# Exploring a minibinder for a YlbF family regulator

The target is a YlbF family regulator from Clostridia.

Target sequence: MDVIAIARQLGAAIQEDEKYKKLHEAKVAIDNDAEIQDMMAKIEELRVQYQAAATSETPDEKLMDKLDKDFQNVYTALMVTEGMSVYEGARKELDDMMNFIMQILYLSVNGEDPATCDPAAHNCGPDCSSCAGC

Starting binder: GEYEGAFWEAFKEFFFLLQRLEARGDDDVPALQAAQQKLRSAFDELMRSGEASEERQELYSRMLAFAYYLLDEFEESARRQ

The predicted pose of the binder on its target:
């Protein structure tokens, strides 16, 4: 039983999983959404204007406040789009699967039976600073 | 509050690092990943603290999702090199 060969097989299976494909599709949808891309371009424009105002010889505090408000408004509008909502959901689903897999591996190293262990009851991996049990 | 400040600081660090890497044509994915992990940790601590109103929690969650999107785009771009 070659542990590394099995790990490579797991990697291939992850790439064929619907959660992986769904995340990729969500990214492509964002990339092809003209409204989202226009908002991202506007955010970048506002950031550049803010930096220029902040580093000028006589910083214009009223302009900087307006740019900050405009930034927050566009940013909030971007974040409520269907495309960003779909992406957030797809990211969460993939992350949940990966966390589940990682917890099974962690419990296995700690001597629990990988076929029956309960990752939901134990949530402490190698990077445990914020973990809950598993 | 203290936790909101830490989250905003981590967000600025992520965004500033991304801008610098792009401006230089530098594809240092591990550095950007580390900044994103710090942002995620700050987010988790902020949510556990109870400091943020429901409205602000939604804003911060959306900010975190956007950082993930930007990291994914950066990683994809670096992979093509």
């Amino acid at each position: 039983m070659d542990v590394i060969a099995i790990a490579r097989q797991l990697g291939a299976a992850i790439q064929e999983d619907e959660k992986y494909k769904k995340l990729h599709e969500a990214k492509v949808a964002i990339d092809n959404d003209a409204e989202i891309q226009d908002m991202m371009a506007k955010i970048e424009e506002l950031r550049v204007q803010y930096q220029a105002a902040a580093t000028s010889e006589t910083p214009d505090e009223k302009l900087m406040d307006k740019l900050d408000k405009d930034f927050q408004n566009v940013y909030t509008a971007l974040m409520v789009t269907e495309g960003m909502s779909v992406y957030e959901g797809a990211r969460k689903e993939l992350d949940d699967m990966m966390n589940f897999i990682m917890q099974i591996l962690y419990l296995s190293v700690n001597g629990e039976d990988p076929a029956t262990c309960d990752p939901a009851a134990h949530n402490c991996g190698p990077d445990c600073s914020s973990c809950a049990g598993c | 509050g203290e936790y909101e400040g830490a989250f905003w600081e981590a967000f600025k660090e992520f965004f500033f690092l991304l801008q610098r890497l792009e401006a230089r044509g530098d594809d240092d994915v591990p550095a950007l990943q580390a900044a994103q992990q710090k942002l995620r940790s700050a987010f988790d601590e902020l949510m556990r603290s109870g400091e943020a109103s429901e409205e602000r929690q939604e804003l911060y969650s959306r900010m975190l999702a956007f950082a993930y999107y930007l990291l994914d785009e950066f990683e994809e771009s670096a992979r093509r090199q």

All structures and outcomes here are computed predictions, untested by experiment.

## Round 1

Q: What does A65G/E73R do in the binder's third helix?

A: Predicted affinity is about the same, so the starting design remains the template, the best design so far. One replacement removes a methyl group and the other reverses a charge, but neither design has a reliable placement to interpret.

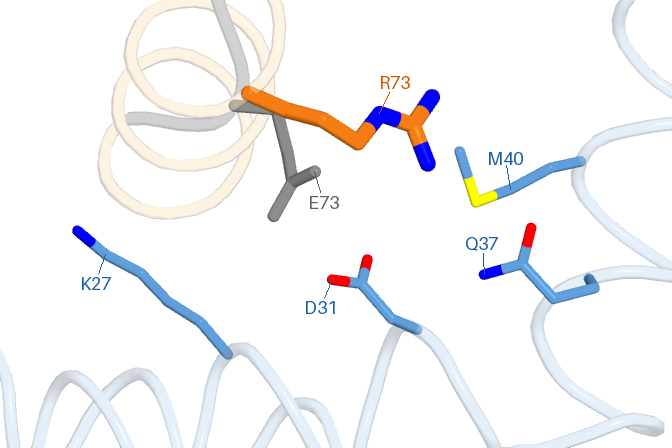
E73R (old side chain gray, new orange) with target Lys27, Asp31, Gln37 and Met40 (blue). Each close-up shows one of several predicted models, with close polar atoms joined by dashes; the discussion ignores those that don't recur across predictions.

## Round 2

Q: How does Q19I/L70V fare in helices 1 and 3?

A: It comes out behind in the prediction. Contacts remain uncertain, though both new side chains branch near the backbone, which may destabilize helices.

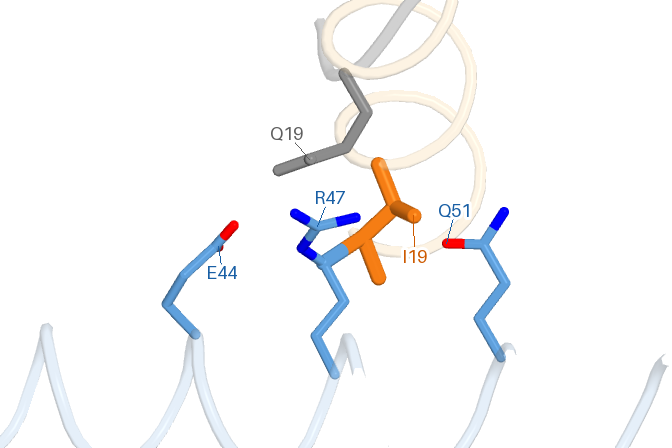
Q19I with target Glu44, Arg47 and Gln51.

## Round 3

Q: What about R48F/Y69F, in helices 2 and 3?

A: Predicted binding is essentially unchanged, and the template stays. A charge and a hydroxyl disappear, with no dependable binding position emerging.

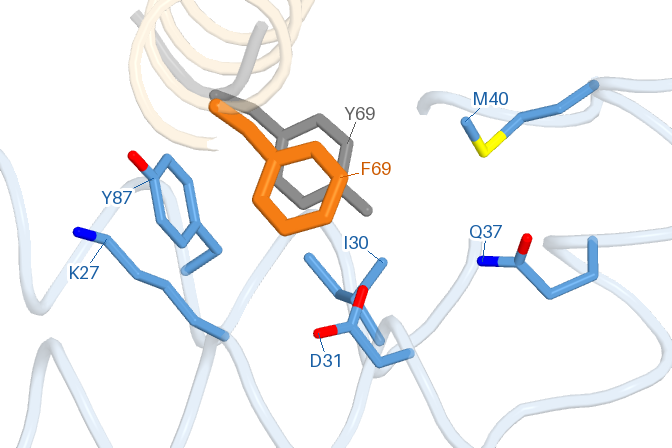
Y69F with target Asp31, Gln37, Met40 and Tyr87.

## Round 4

Q: What follows from F11W/Y68K?

A: Predicted affinity is lower. Helix 1 gains a larger ring and helix 3 trades a ring for a charge, but the complex is too uncertain to explain the loss.

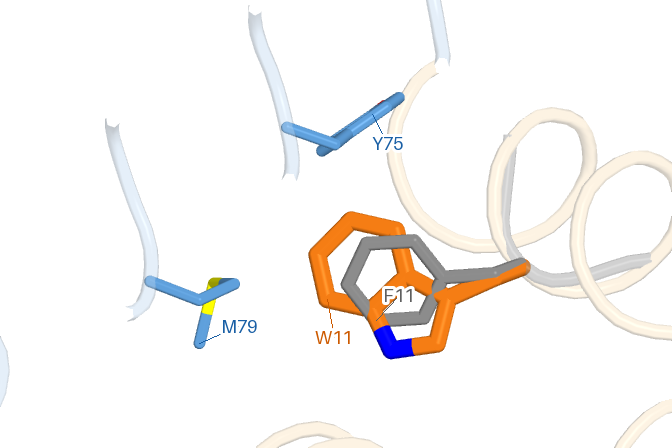
F11W with target Tyr75 and Met79, the old binder overlaid on the new pose.

## Round 5

Q: What happens with D27N/E73R, in a loop and helix 3?

A: The pair is predicted to improve binding and enters the template. The binder now has a credible placement: its Asn27 makes no lasting contact, while its Arg73 grazes target Lys27, Asp31, Gln37 and Met40.

Removing two acids may suit this acidic target. However, E73R brings no gain alongside A65G in round 1, so neither replacement can be credited alone.

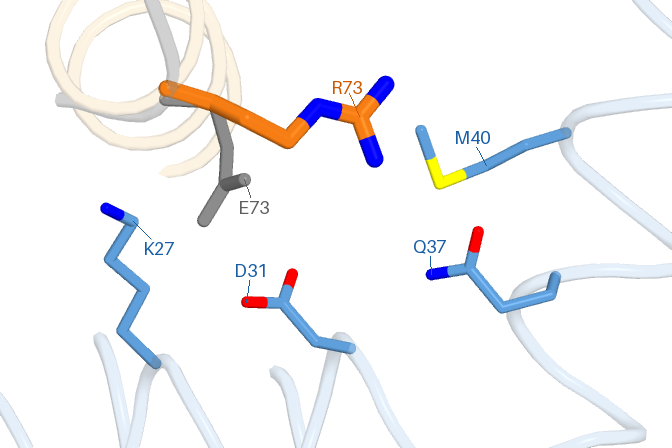
E73R with target Lys27, Asp31, Gln37 and Met40.

## Round 6

Q: Where does F16L/L59Y leave the design?

A: It comes out ahead in the prediction, and both replacements are kept. In helix 1, Leu16 gives up phenylalanine's contacts with target Arg47 and Phe71. In helix 3, Tyr59 retains leucine's contact with target Met79 and also reaches Tyr75, so its ring may cover this hydrophobic patch better.

Elsewhere, binder Phe15 meets target Arg47, and binder Arg40 forms a salt bridge with Asp95. Target Glu44 loses its hydrogen bond to binder Gln19 and gains a like-charged neighbor in binder Glu22. With so many shifts, the cause stays open.

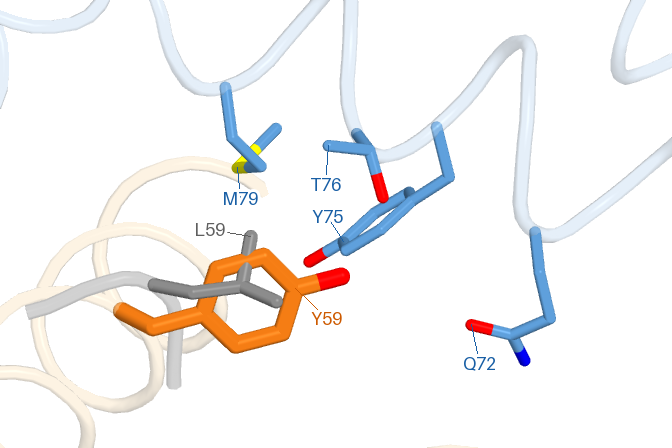
L59Y with target Gln72, Tyr75, Thr76 and Met79.

## Round 7

Q: What is the effect of R40Y/F66L?

A: The variant is a poorer predicted binder. Tyr40 in helix 2 loses arginine's salt bridge to target Asp95. Leu66 in helix 3 still rests against target Tyr75, Leu78, Met79 and Met84, but lacks phenylalanine's reach to Met40.

Either loss could matter. New contacts from binder Trp8 to target Phe71 and Gln72, and a salt bridge from binder Lys12 to target Asp68, apparently do not compensate.

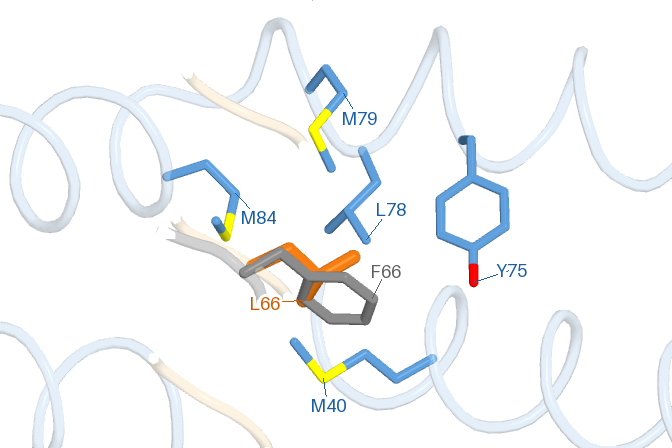
F66L with target Met40, Tyr75, Leu78, Met79 and Met84.

## Round 8

Q: How does F11L/F15M, exchanging two rings in helix 1, turn out?

A: It is predicted to impair binding. Leu11 still touches target Tyr75, while Met15 keeps target Arg47 but loses Ile43. Binder Tyr59 gains a hydrogen bond to Thr76, binder Tyr69 loses one to Gln37, and binder Glu76 leaves the like-charged Asp31. Leucine may fit Tyr75 less well than a ring does, though that replacement is not isolated.

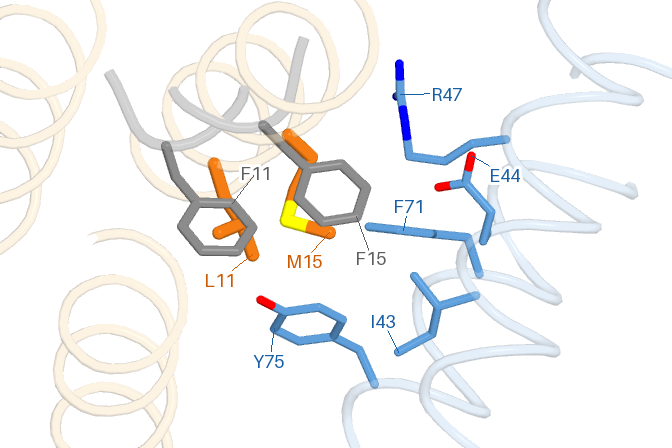
F11L/F15M with target Ile43, Arg47, Phe71 and Tyr75.

## Round 9

Q: What comes of making two positions nonpolar with Q19L/R48M?

A: The result is inferior by the score. Leu19 keeps glutamine's contact with target Arg47 and adds Glu44, charged neighbors that may suit a polar residue better. Met48 loses arginine's faint contact with target Asp127 and Cys128, and binder Arg62 loses a hydrogen bond to Ser85.

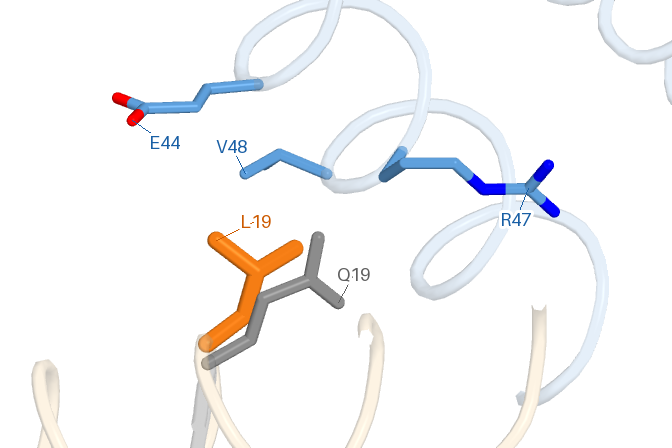
Q19L with target Glu44, Arg47 and Val48.

## Round 10

Q: What does Y68W/R73E do in helix 3?

A: Predicted affinity is much lower. Trp68 keeps tyrosine's contact with target Arg91 and adds Asp95, while binder Ala65 parts from Tyr87. Where Arg73 only skims the surface, Glu73 forms a salt bridge with target Lys27 but sits near Asp31. Repulsion between these acids, or tryptophan's bulk, may outweigh the bridge.

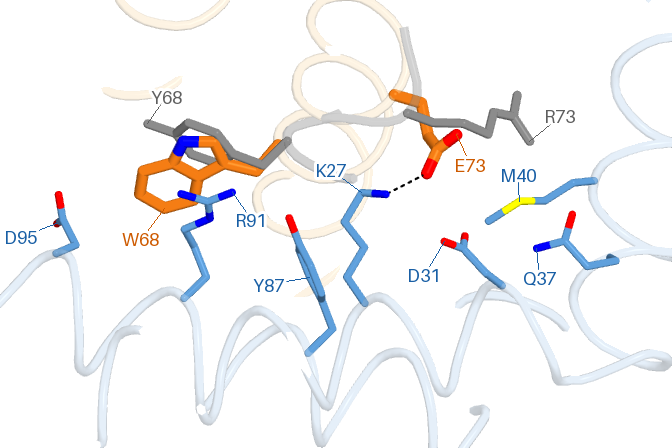
Y68W/R73E with target Lys27, Asp31, Tyr87, Arg91 and Asp95.

## Round 11

Q: How does F15A/F43H/R56K, one replacement per helix, compare?

A: It is a better predicted binder and becomes the template. Ala15 gives up phenylalanine's contacts with target Ile43 and Arg47, while binder positions 43 and 56 have no persistent contact before or after.

Binder Glu22 moves away from target Glu44, perhaps easing repulsion. Yet binder Arg40 loses its salt bridge to Asp95, and binder Ser61 its hydrogen bond to Glu88, so contacts do not clearly explain the gain.

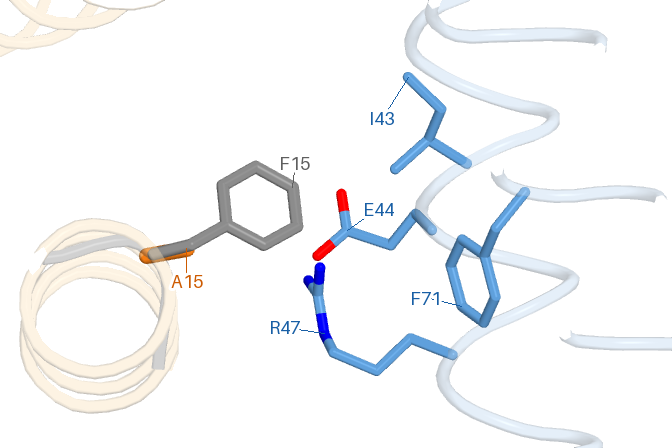
F15A with target Ile43, Glu44, Arg47 and Phe71.

## Round 12

Q: What about L46V/R62G, in helices 2 and 3?

A: It falls far behind in the prediction. Neither residue at binder position 46 engages the target steadily. Binder Arg62, however, hydrogen-bonds to the backbone of target Met79, lies against Met79, Ser85 and Glu88, and forms a salt bridge with Glu88. Glycine merely brushes Met79 and Glu88 and may loosen the helix, making it the likelier cause.

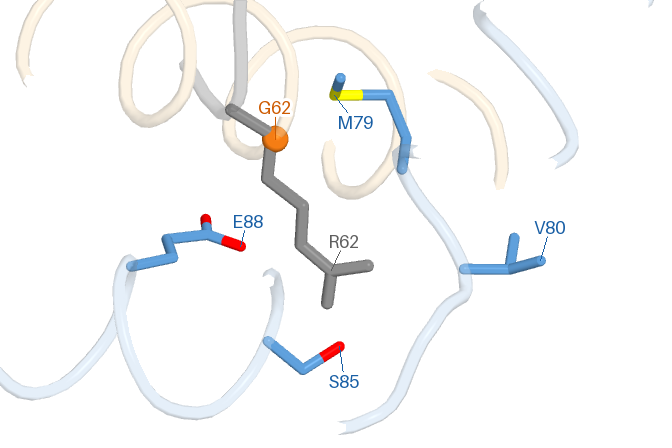
R62G with target Met79, Val80, Ser85 and Glu88.

## Round 13

Q: How do the neighboring replacements S61Q/R62T fare?

A: They are predicted to impair binding severely. Gln61, like serine, only grazes target Glu88. Thr62 keeps contact with target Met79 but, being short and neutral, loses arginine's hydrogen bond and salt bridge, a plausible reason for the drop.

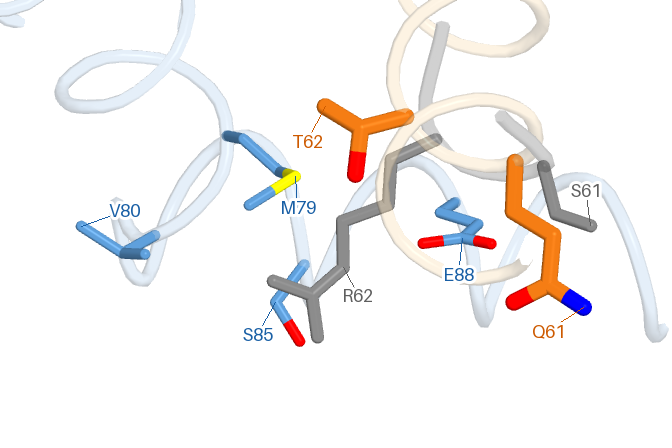
S61Q/R62T with target Met79, Val80, Ser85 and Glu88.

## Round 14

Q: What happens with two tyrosines, Q19Y/R62Y?

A: This is a far poorer predicted binder, with no trustworthy placement. In the template, Gln19 touches target Arg47 and Arg62 pairs with Glu88. Tyrosine cannot supply that charge pairing, though either replacement could contribute.

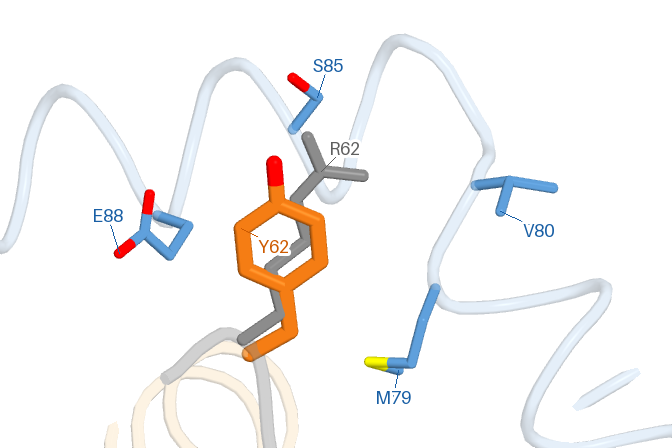
R62Y with target Met79, Val80, Ser85 and Glu88.

## Round 15

Q: What does swapping arginines for rings, R62W/R73F, do?

A: Predicted affinity is far lower, and the binder's position becomes uncertain. Since Arg73 contacts the target only lightly, losing Arg62's bonds to target Met79 and Glu88 probably matters more.

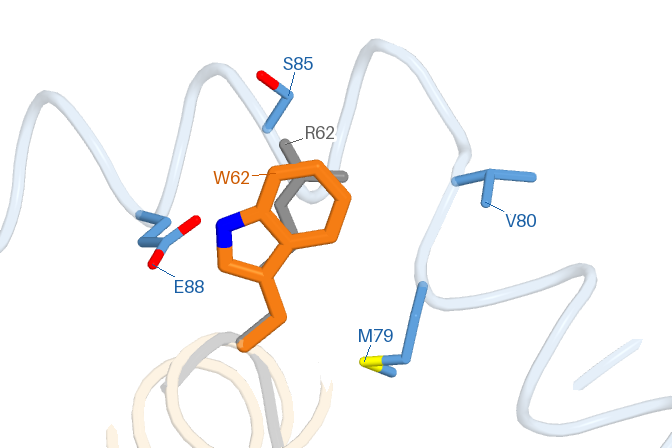
R62W with target Met79, Ser85 and Glu88, the variant overlaid on the earlier design's pose.

## Round 16

Q: How does W8I/L39V, shrinking side chains in helices 1 and 2, turn out?

A: Predicted affinity is higher, and both replacements are kept. Neither position holds a consistent target contact before or after, so contacts do not explain the result.

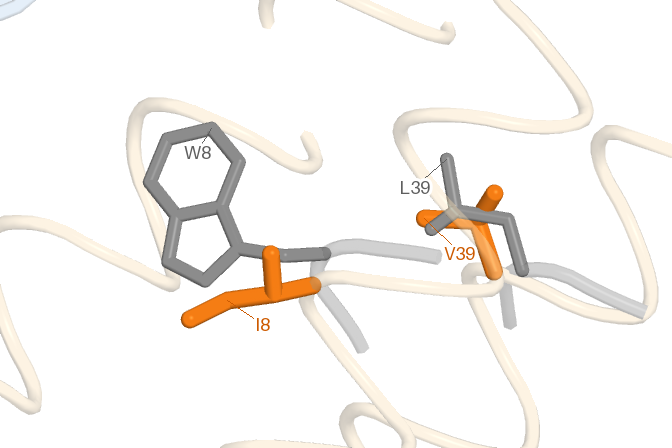
W8I/L39V, with no target residue close enough to draw.

## What this target wants from a binder

The best design carries W8I/F15A/F16L/D27N/L39V/F43H/R56K/L59Y/E73R. It is a far better predicted binder than the start, with a confidently modelled interface.

Final binder: GEYEGAFIEAFKEFALLLQRLEARGDNDVPALQAAQQKVRSAHDELMRSGEASEEKQEYYSRMLAFAYYLLDRFEESARRQ

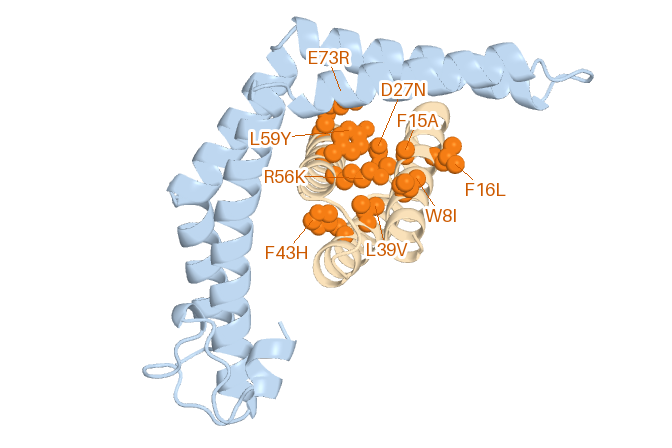
The final complex, with the target pale blue, the binder pale orange and replaced side chains as orange spheres.

The predictions favor an interface carried by binder helix 3. The strongest case is for Arg62, whose long, positive side chain reaches both target Glu88 and the Met79 backbone. Every variant replacing it falls far behind, although each carries a second replacement.

Hydrophobic binder residues cover the neighboring patch: Phe66 against target Met40, Tyr75, Leu78, Met79 and Met84, Tyr59 and Met63 against Met79, and Phe11 from helix 1 against Tyr75. Binder Tyr68 and Tyr69 both make backbone hydrogen bonds to target Tyr87, and Tyr69 also bonds to Asp31 and Gln37, suggesting a role for a ring with a polar tip. At the edges, binder Gln19 offers target Arg47 a polar neighbor, and binder Glu76 pairs with Lys27 despite nearby Asp31.

With the same caution about combined replacements, the predictions disfavor leucine at binder positions 11 and 66, hydrophobic residues at 19, lysine or tryptophan at 68, and an acid at 73 beside target Asp31. They also reward some designs that shed contacts or change away from the interface, so added contact alone is a poor guide.